# Tuning a nanobody against a nucleotidyl transferase domain

The surface this nanobody covers is part helix, part strand and part loop, with aromatic rings set among charged side chains. It belongs to a polymerase nucleotidyl transferase domain-containing protein, of which the sequence here may be one domain.

Target: MRKNLVDISLRLHKEKRKYFENYKIYCKRIKEIAESILGEVKVLVFGSVIKNKHQPTSDIDVLIISENLPQNFDERARIRTEIKSKIAPFSPFQIHLSTPEEFDNWYKNFLKDEYEEV

Starting nanobody: QVQLVESGGGLVQPGGSLRLSCAASGFTFSRNPMSWVRQAPGEGFEWVSSIEPDGNTLDGDSAKGRFTTSRDDAKNTLYLQMSNLQPEDTGVYYCATYPPSRGKKGKISWGQGTQVTVSS

The two are predicted to dock like this:
Amino acid sequence: MRKNLVDISLRLHKEKRKYFENYKIYCKRIKEIAESILGEVKVLVFGSVIKNKHQPTSDIDVLIISENLPQNFDERARIRTEIKSKIAPFSPFQIHLSTPEEFDNWYKNFLKDEYEEV
Amino acid sequence: QVQLVESGGGLVQPGGSLRLSCAASGFTFSRNPMSWVRQAPGEGFEWVSSIEPDGNTLDGDSAKGRFTTSRDDAKNTLYLQMSNLQPEDTGVYYCATYPPSRGKKGKISWGQGTQVTVSS
Repeated sequence: MRKNLVDISLRLHKEKRKYFENYKIYCKRIKEIAESILGEVKVLVFGSVIKNKHQPTSDIDVLIISENLPQNFDERARIRTEIKSKIAPFSPFQIHLSTPEEFDNWYKNFLKDEYEEV
Repeated sequence: QVQLVESGGGLVQPGGSLRLSCAASGFTFSRNPMSWVRQAPGEGFEWVSSIEPDGNTLDGDSAKGRFTTSRDDAKNTLYLQMSNLQPEDTGVYYCATYPPSRGKKGKISWGQGTQVTVSS
């Protein structure tokens, strides 16, 4: 039993590394998924992965910007969950949603220029 | 009038922990995102983290793995649990929010800050 848990942990770690090494490909898929739900989107990647400073516990942060987002944050949570479910259940991607107005007036102030557009 | 009041700062040794609080009023706390931002002596502002109304958090690089942001909507209070503090974490910690203005884009509102000093 304990050997099986160690083997599972090592396999999950190896699979997680593939997402970090190939994040641009997965982010293009995330954009396609987001487009199917929200229509036209802009997708940004930020955090340690774009600086090549990620650690094994790191996330890959993806900001999806759409004019078609509902104002209700419970509905946004459902959209976020739908997008994440279509990527992979154990992926390190953290999905964040924003309107263009929220990006320009809130998130841009914190991210500055430390992001990549997909 | 938006009012944000930070507290919980202090002097701590390297490796120590602190919990900061931000008491909020003058807007609908539960419907607005909140952020922690810090400023080290002689430096610009550094984003620490953000938390959305649904609890979704975004962490800045310096905070990942060491700091946890949470909110208590019933108390209109934002929290930052800091652990394994190091001298480079020294600075003034501010909370911020972006509440909507009537018929206009909102502006970021800031608190007065609370001092965190990490020194041996």

Every structure and every effect on binding below comes from computation, with no experiment behind it. Residues are numbered sequentially along each chain, without an antibody numbering scheme. Each candidate changes the nanobody and is compared with the running best, initially the starting design.

## Glu52 to Val

Problem: Glu52 in CDR2 forms a salt bridge with target Arg80, hydrogen-bonds to target Tyr107 and rests against target Phe73. What is the predicted net effect on binding of Glu52 to Val?

Solution: A net loss, and the candidate has no reliable modelled pose. Valine offers neither charge nor a hydrogen-bonding group, which probably explains the cost. Glu52 stays.

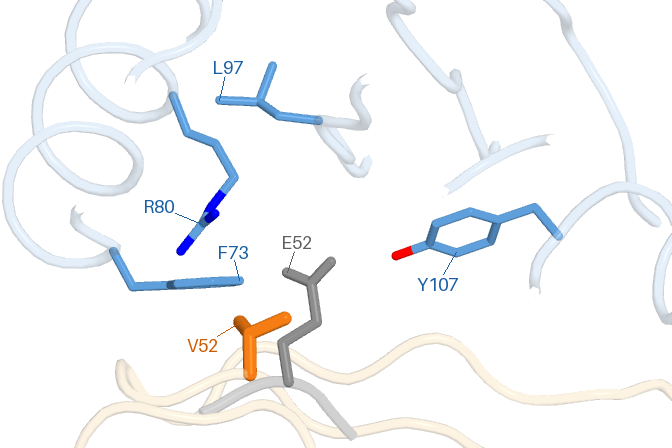
Glu52 to Val near target Phe73, Arg80 and Tyr107, with the old side chain gray, the new one orange and target residues blue. Here and below, any dashes link polar atoms that lie close in one sampled model; a bond that most other predictions lack is treated as absent in the text.

## Asn56 to Leu

Problem: Asn56 in CDR2 lies against target Arg80 and hydrogen-bonds to target His96. How does Asn56 to Leu look for predicted binding?

Solution: Poor; it deteriorates, and the nanobody's placement becomes uncertain. Leucine is similar in size but nonpolar, so this spot may favor a polar group. The change is dropped.

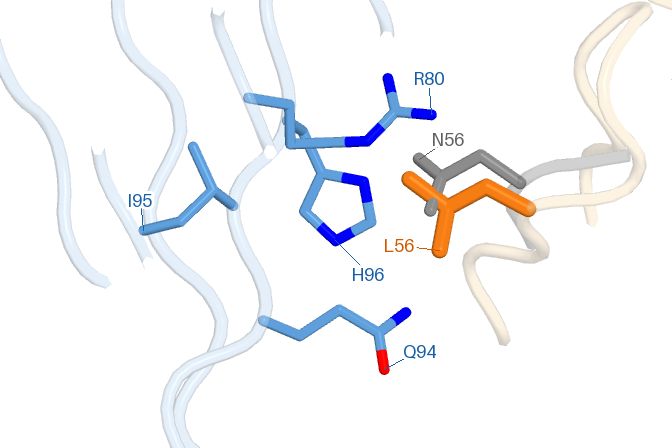
Asn56 to Leu beside target Arg80, Gln94 and His96.

## Leu58 to Val and Tyr98 to Phe

Problem: Leu58 in CDR2 touches target His96 and Tyr107. Tyr98 in CDR3 touches target Asn105 and Trp106, hydrogen-bonding to the former. With Leu58 to Val and Tyr98 to Phe, is predicted binding increased, decreased or unchanged?

Solution: Greatly decreased, with no dependable pose. Valine has less reach and phenylalanine lacks the hydroxyl, so either could be responsible. Neither is kept.

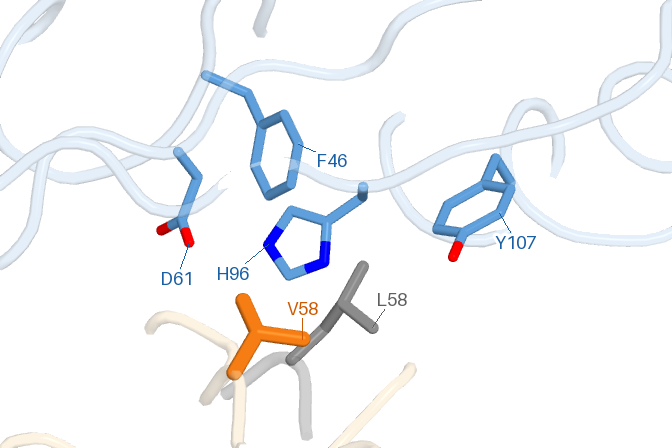
Leu58 to Val with target Phe46, His96 and Tyr107.

## Asn56 to Tyr and Pro100 to Lys

Problem: Asn56 contacts target Arg80 and His96, while Pro100 in CDR3 has no steady partner. Should we expect Asn56 to Tyr with Pro100 to Lys to leave binding intact, or change it?

Solution: Change it, much for the better in the prediction. Tyr56 lies against target Arg80, without the old hydrogen bond. Lys100 forms a salt bridge with target Glu102, though it also approaches the like charge of target Arg76. The pose shifts: the nanobody's Pro33 moves from target Trp106 to Phe73, and its Trp47 gains target His96.

An aromatic ring suits arginine's flat, charged end, but the credit cannot be divided between the changes. Both enter the running best.

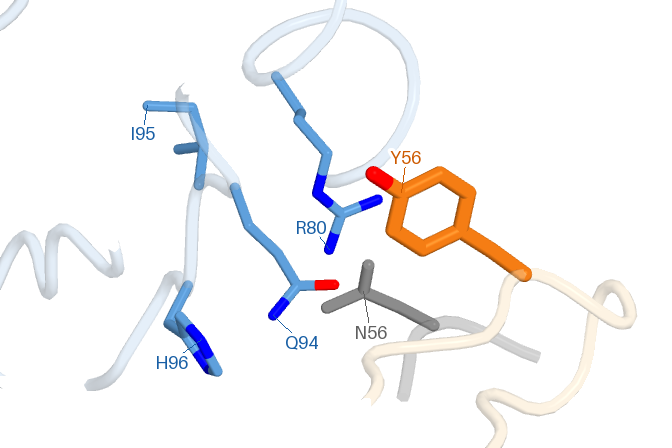
Asn56 to Tyr beside target Arg80, Gln94 and His96.

## Thr97 to Leu

Problem: Thr97 in CDR3 makes no lasting contact with the target. What net effect on binding is computed for Thr97 to Leu?

Solution: A net gain. The leucine has no steady target contact either, but the nanobody's Tyr98 trades target Glu101 for contact with Phe73 and a hydrogen bond to Glu102. Its Asp54 gains a salt bridge with target Arg80. The effect looks indirect, perhaps through the way CDR3 sits. Leu97 is carried forward.

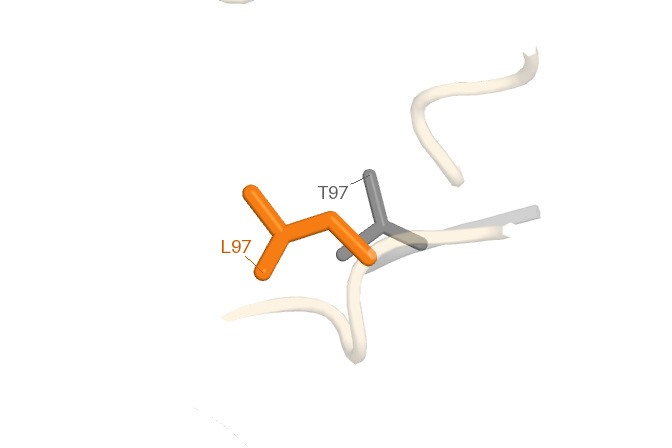
Thr97 to Leu, with no target residue near enough to draw.

## Ser35 to Phe and Leu58 to Ser

Problem: Ser35 in CDR1 touches target Trp106, and Leu58 now rests on target Gln94 and His96. How do Ser35 to Phe and Leu58 to Ser look for modelled binding?

Solution: Very poor; it falls sharply. Phe35 still meets target Trp106, but Ser58 only grazes its partners. The nanobody's Tyr98 loses its contacts with target Trp106 and Tyr107 and its hydrogen bond to Glu102. Crowding at position 35, a gap at 58, or both may be to blame. The pair is dropped.

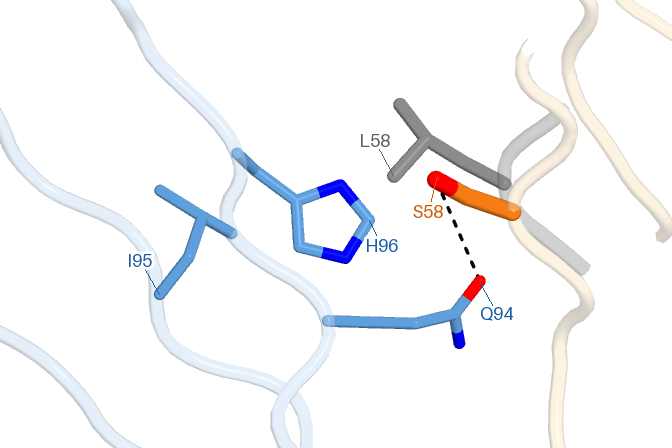
Leu58 to Ser next to target Gln94, Ile95 and His96.

## Ser50 to Lys and Glu52 to Ile

Problem: In CDR2, Ser50 just brushes target Trp106, and Glu52 pairs with target Arg80. Do Ser50 to Lys and Glu52 to Ile increase predicted binding, decrease it or leave it unchanged?

Solution: They decrease it greatly, and no trustworthy pose emerges. Like valine earlier, isoleucine cannot form the salt bridge, and the lysine may add unwelcome bulk and positive charge. The running best stands.

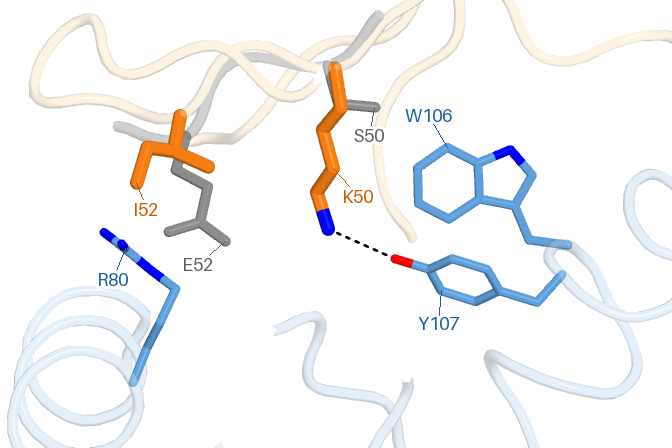
Ser50 to Lys and Glu52 to Ile with target Arg80, Trp106 and Tyr107.

## Leu58 to Ile and Asp59 to His

Problem: Leu58 sits on target Gln94 and His96, and its neighbor Asp59 makes a backbone hydrogen bond to that same glutamine. Should we expect binding to stay intact with Leu58 to Ile and Asp59 to His?

Solution: No, it is predicted to get much worse, and the pose is unresolved. Isoleucine branches closer to the backbone and may fit the target's strands badly, though the histidine could equally be at fault. Neither is kept.

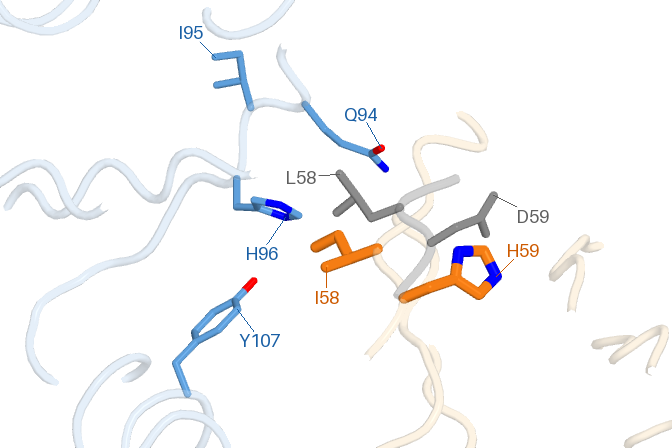
Leu58 to Ile and Asp59 to His near target Gln94, His96 and Tyr107.

## Pro33 to Leu and Lys100 to Leu

Problem: Pro33 in CDR1 touches target Phe73, while Lys100 no longer holds a steady contact in the running best. What is the predicted net effect on binding of Pro33 to Leu with Lys100 to Leu?

Solution: A net gain. Both leucines nestle against target Phe73, plausibly burying more of its nonpolar ring, although their separate contributions are unknown. Both join the running best.

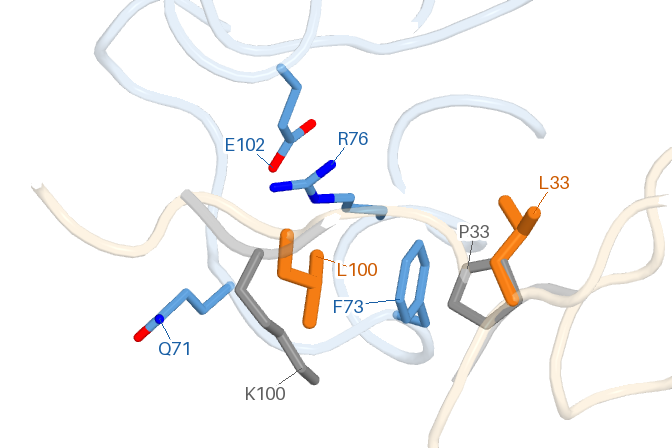
Pro33 to Leu and Lys100 to Leu with target Phe73, Arg76 and Glu102.

## Tyr56 to Phe

Problem: Tyr56 lies against target Arg80. How does Tyr56 to Phe look for computed binding?

Solution: Very poor; it drops steeply, and the complex cannot be modelled with confidence. Only the hydroxyl is gone, and no hydrogen bond from it to the target was apparent, so the contacts leave this unexplained. Together with the earlier leucine, it suggests that a purely nonpolar side chain is unsuitable here. Tyr56 stays.

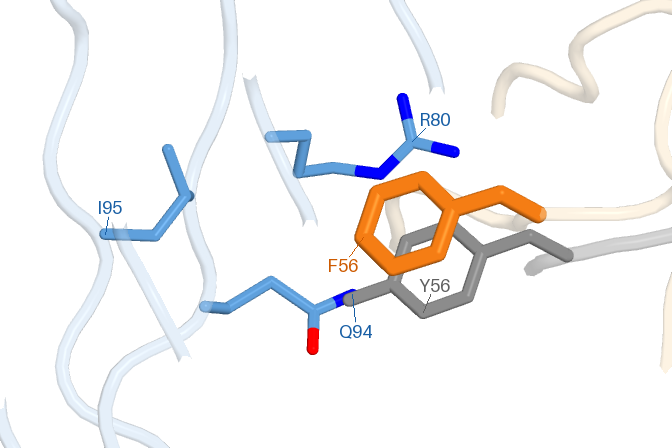
Tyr56 to Phe beside target Arg80, Gln94 and Ile95.

## Leu33 to Phe

Problem: Leu33 rests on target Phe73. Under Leu33 to Phe, is predicted binding increased, decreased or unchanged?

Solution: Greatly decreased. Phe33 keeps the contact, and the nanobody's Glu52 also reaches target Phe73. However, its Tyr98 loses target Phe73 and Tyr107, and its Pro99 loses target Asn105. The larger ring probably crowds CDR3 out of position. Leu33 stays.

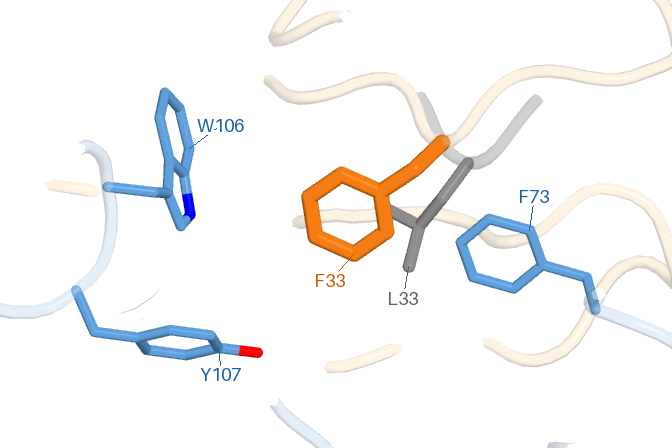
Leu33 to Phe with target Phe73, Trp106 and Tyr107.

## Tyr56 to Thr and Asp59 to Val

Problem: Tyr56 covers target Arg80, and Asp59 has its backbone hydrogen bond to target Gln94. Should we expect Tyr56 to Thr with Asp59 to Val to preserve binding, or change it?

Solution: Change it, much for the worse in the model. Thr56 touches target Gln94 instead of Arg80, and Val59 has no steady contact. The pose shifts, taking the nanobody's Leu33 off target Phe73 and its Trp47 off target His96. Threonine has a hydroxyl but may lack the reach, though the valine could also matter. Both are dropped.

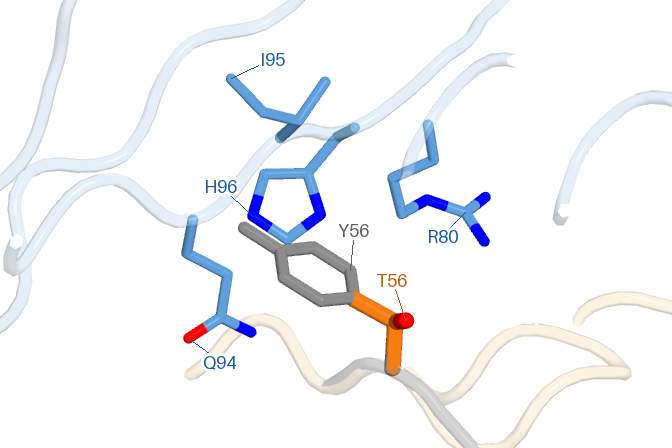
Tyr56 to Thr near target Arg80, Gln94 and His96, with the old binder overlaid on the new pose.

## Gly103 to Pro

Problem: Gly103 in CDR3 makes a backbone hydrogen bond to target Glu101. What net effect on binding is predicted for Gly103 to Pro?

Solution: Essentially none. Proline has no backbone NH to donate and makes no steady target contact, so the lost bond seems to contribute little. The running best keeps glycine.

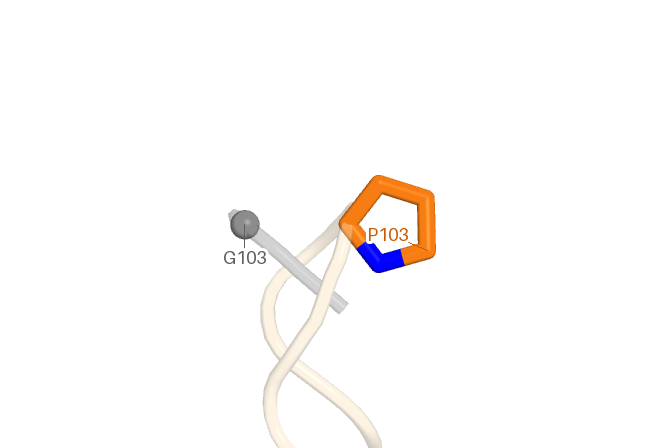
Gly103 to Pro, with the old binder overlaid on the new pose and no target residue near enough to draw.

## Leu33 to His and Tyr98 to Arg

Problem: Leu33 touches target Phe73. Tyr98 sits among target Phe73, Glu102, Trp106 and Tyr107, hydrogen-bonding to the glutamate. How do Leu33 to His and Tyr98 to Arg look for predicted binding?

Solution: Very poor; it deteriorates markedly. Arg98 forms a salt bridge with target Glu102 and keeps Trp106 and Tyr107, but comes close to the target's positive Arg76. His33 only skims target Phe73, and the nanobody's Arg98 and Leu100 are both off that ring. Lost nonpolar cover and charge repulsion may outweigh the salt bridge. Neither change is kept.

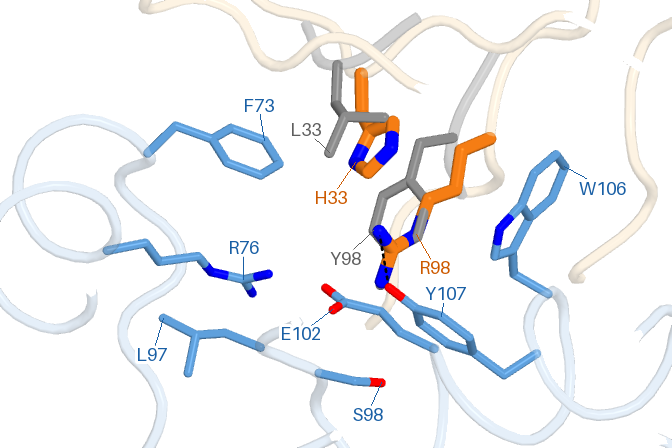
Leu33 to His and Tyr98 to Arg among target Phe73, Arg76, Glu102, Trp106 and Tyr107.

## Ser101 to Asn and Arg102 to Tyr

Problem: In CDR3, Ser101 hydrogen-bonds to target Thr99 and Glu102, while Arg102 lightly touches target Glu101. With Ser101 to Asn and Arg102 to Tyr, is computed binding increased, decreased or unchanged?

Solution: About unchanged. Asn101 meets target Phe73, and Tyr102 hydrogen-bonds to target Asn72. The nanobody's Tyr98 gains target Asn105 but loses contact with Phe73 and Tyr107 and its bond to Glu102. Gains and losses appear to cancel, and the running best stands.

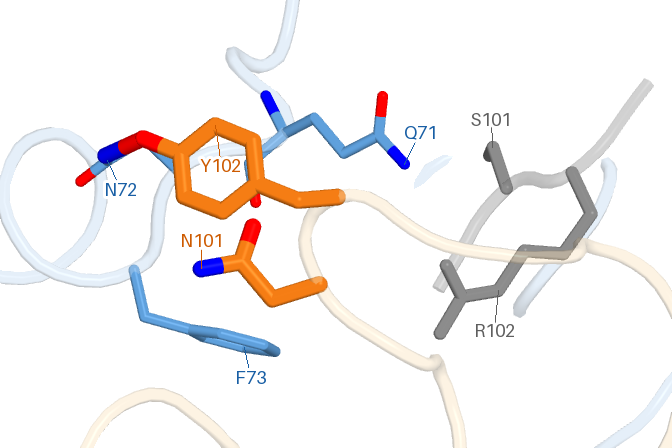
Ser101 to Asn and Arg102 to Tyr near target Gln71, Asn72 and Phe73, with the old binder overlaid on the new pose.

## Thr57 to Ala

Problem: Thr57 in CDR2 makes only glancing contact with target Gln94. Should we expect Thr57 to Ala to leave binding intact, or change it?

Solution: Leave it roughly intact, by the prediction. Alanine's contact is just as faint, suggesting that this side chain does little at the interface. The change is not adopted.

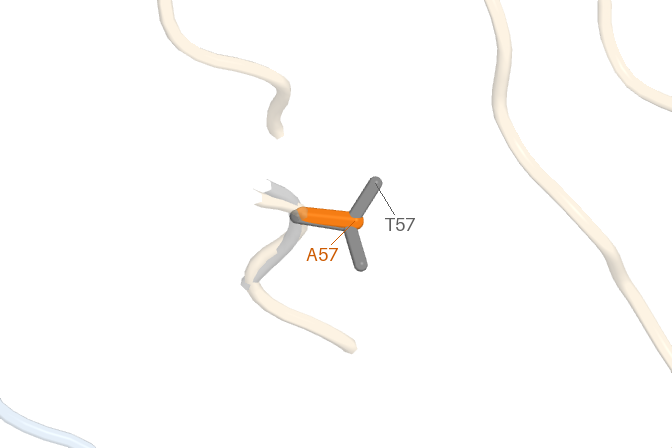
Thr57 to Ala, with no target residue near enough to draw.

## What this target wants from a binder

The best design overall carries Pro33 to Leu, Asn56 to Tyr, Thr97 to Leu and Pro100 to Leu, the last by way of lysine. Its interface is modelled confidently, and it is predicted to bind far better than the starting nanobody.

Final nanobody: QVQLVESGGGLVQPGGSLRLSCAASGFTFSRNLMSWVRQAPGEGFEWVSSIEPDGYTLDGDSAKGRFTTSRDDAKNTLYLQMSNLQPEDTGVYYCALYPLSRGKKGKISWGQGTQVTVSS

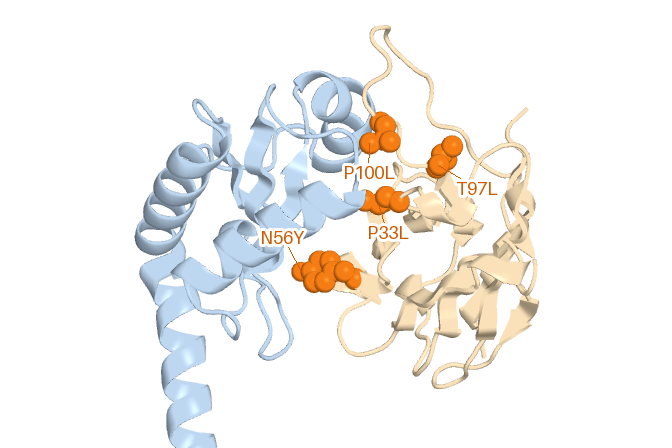
The whole final complex, with the target pale blue, the binder pale orange and side chains that differ from the start as orange spheres.

The predictions favor covering the target's aromatic rings without crowding them. Leucines at nanobody positions 33 and 100 flank target Phe73, while Tyr98 reaches target Phe73, Trp106 and Tyr107 and hydrogen-bonds to Glu102. Leu97 seems to help indirectly. Framework residues Val37 and Trp47 cover target Phe110, though they go untested.

Around target Arg80, the predictions favor the nanobody's acidic Glu52 and Asp54, the latter also untested, and tyrosine with its hydroxyl at position 56. Against target Gln94 and His96 they favor keeping Leu58 and Asp59, with the caveat that these are only ever changed alongside another residue. Nanobody positions 57 and 101 to 103 tolerate the changes tried.

The models argue against purely nonpolar side chains at nanobody positions 52 and 56 and a bulky ring at 33. Less certainly, they also disfavor bulk at 35 and positive charge at 50 or 98.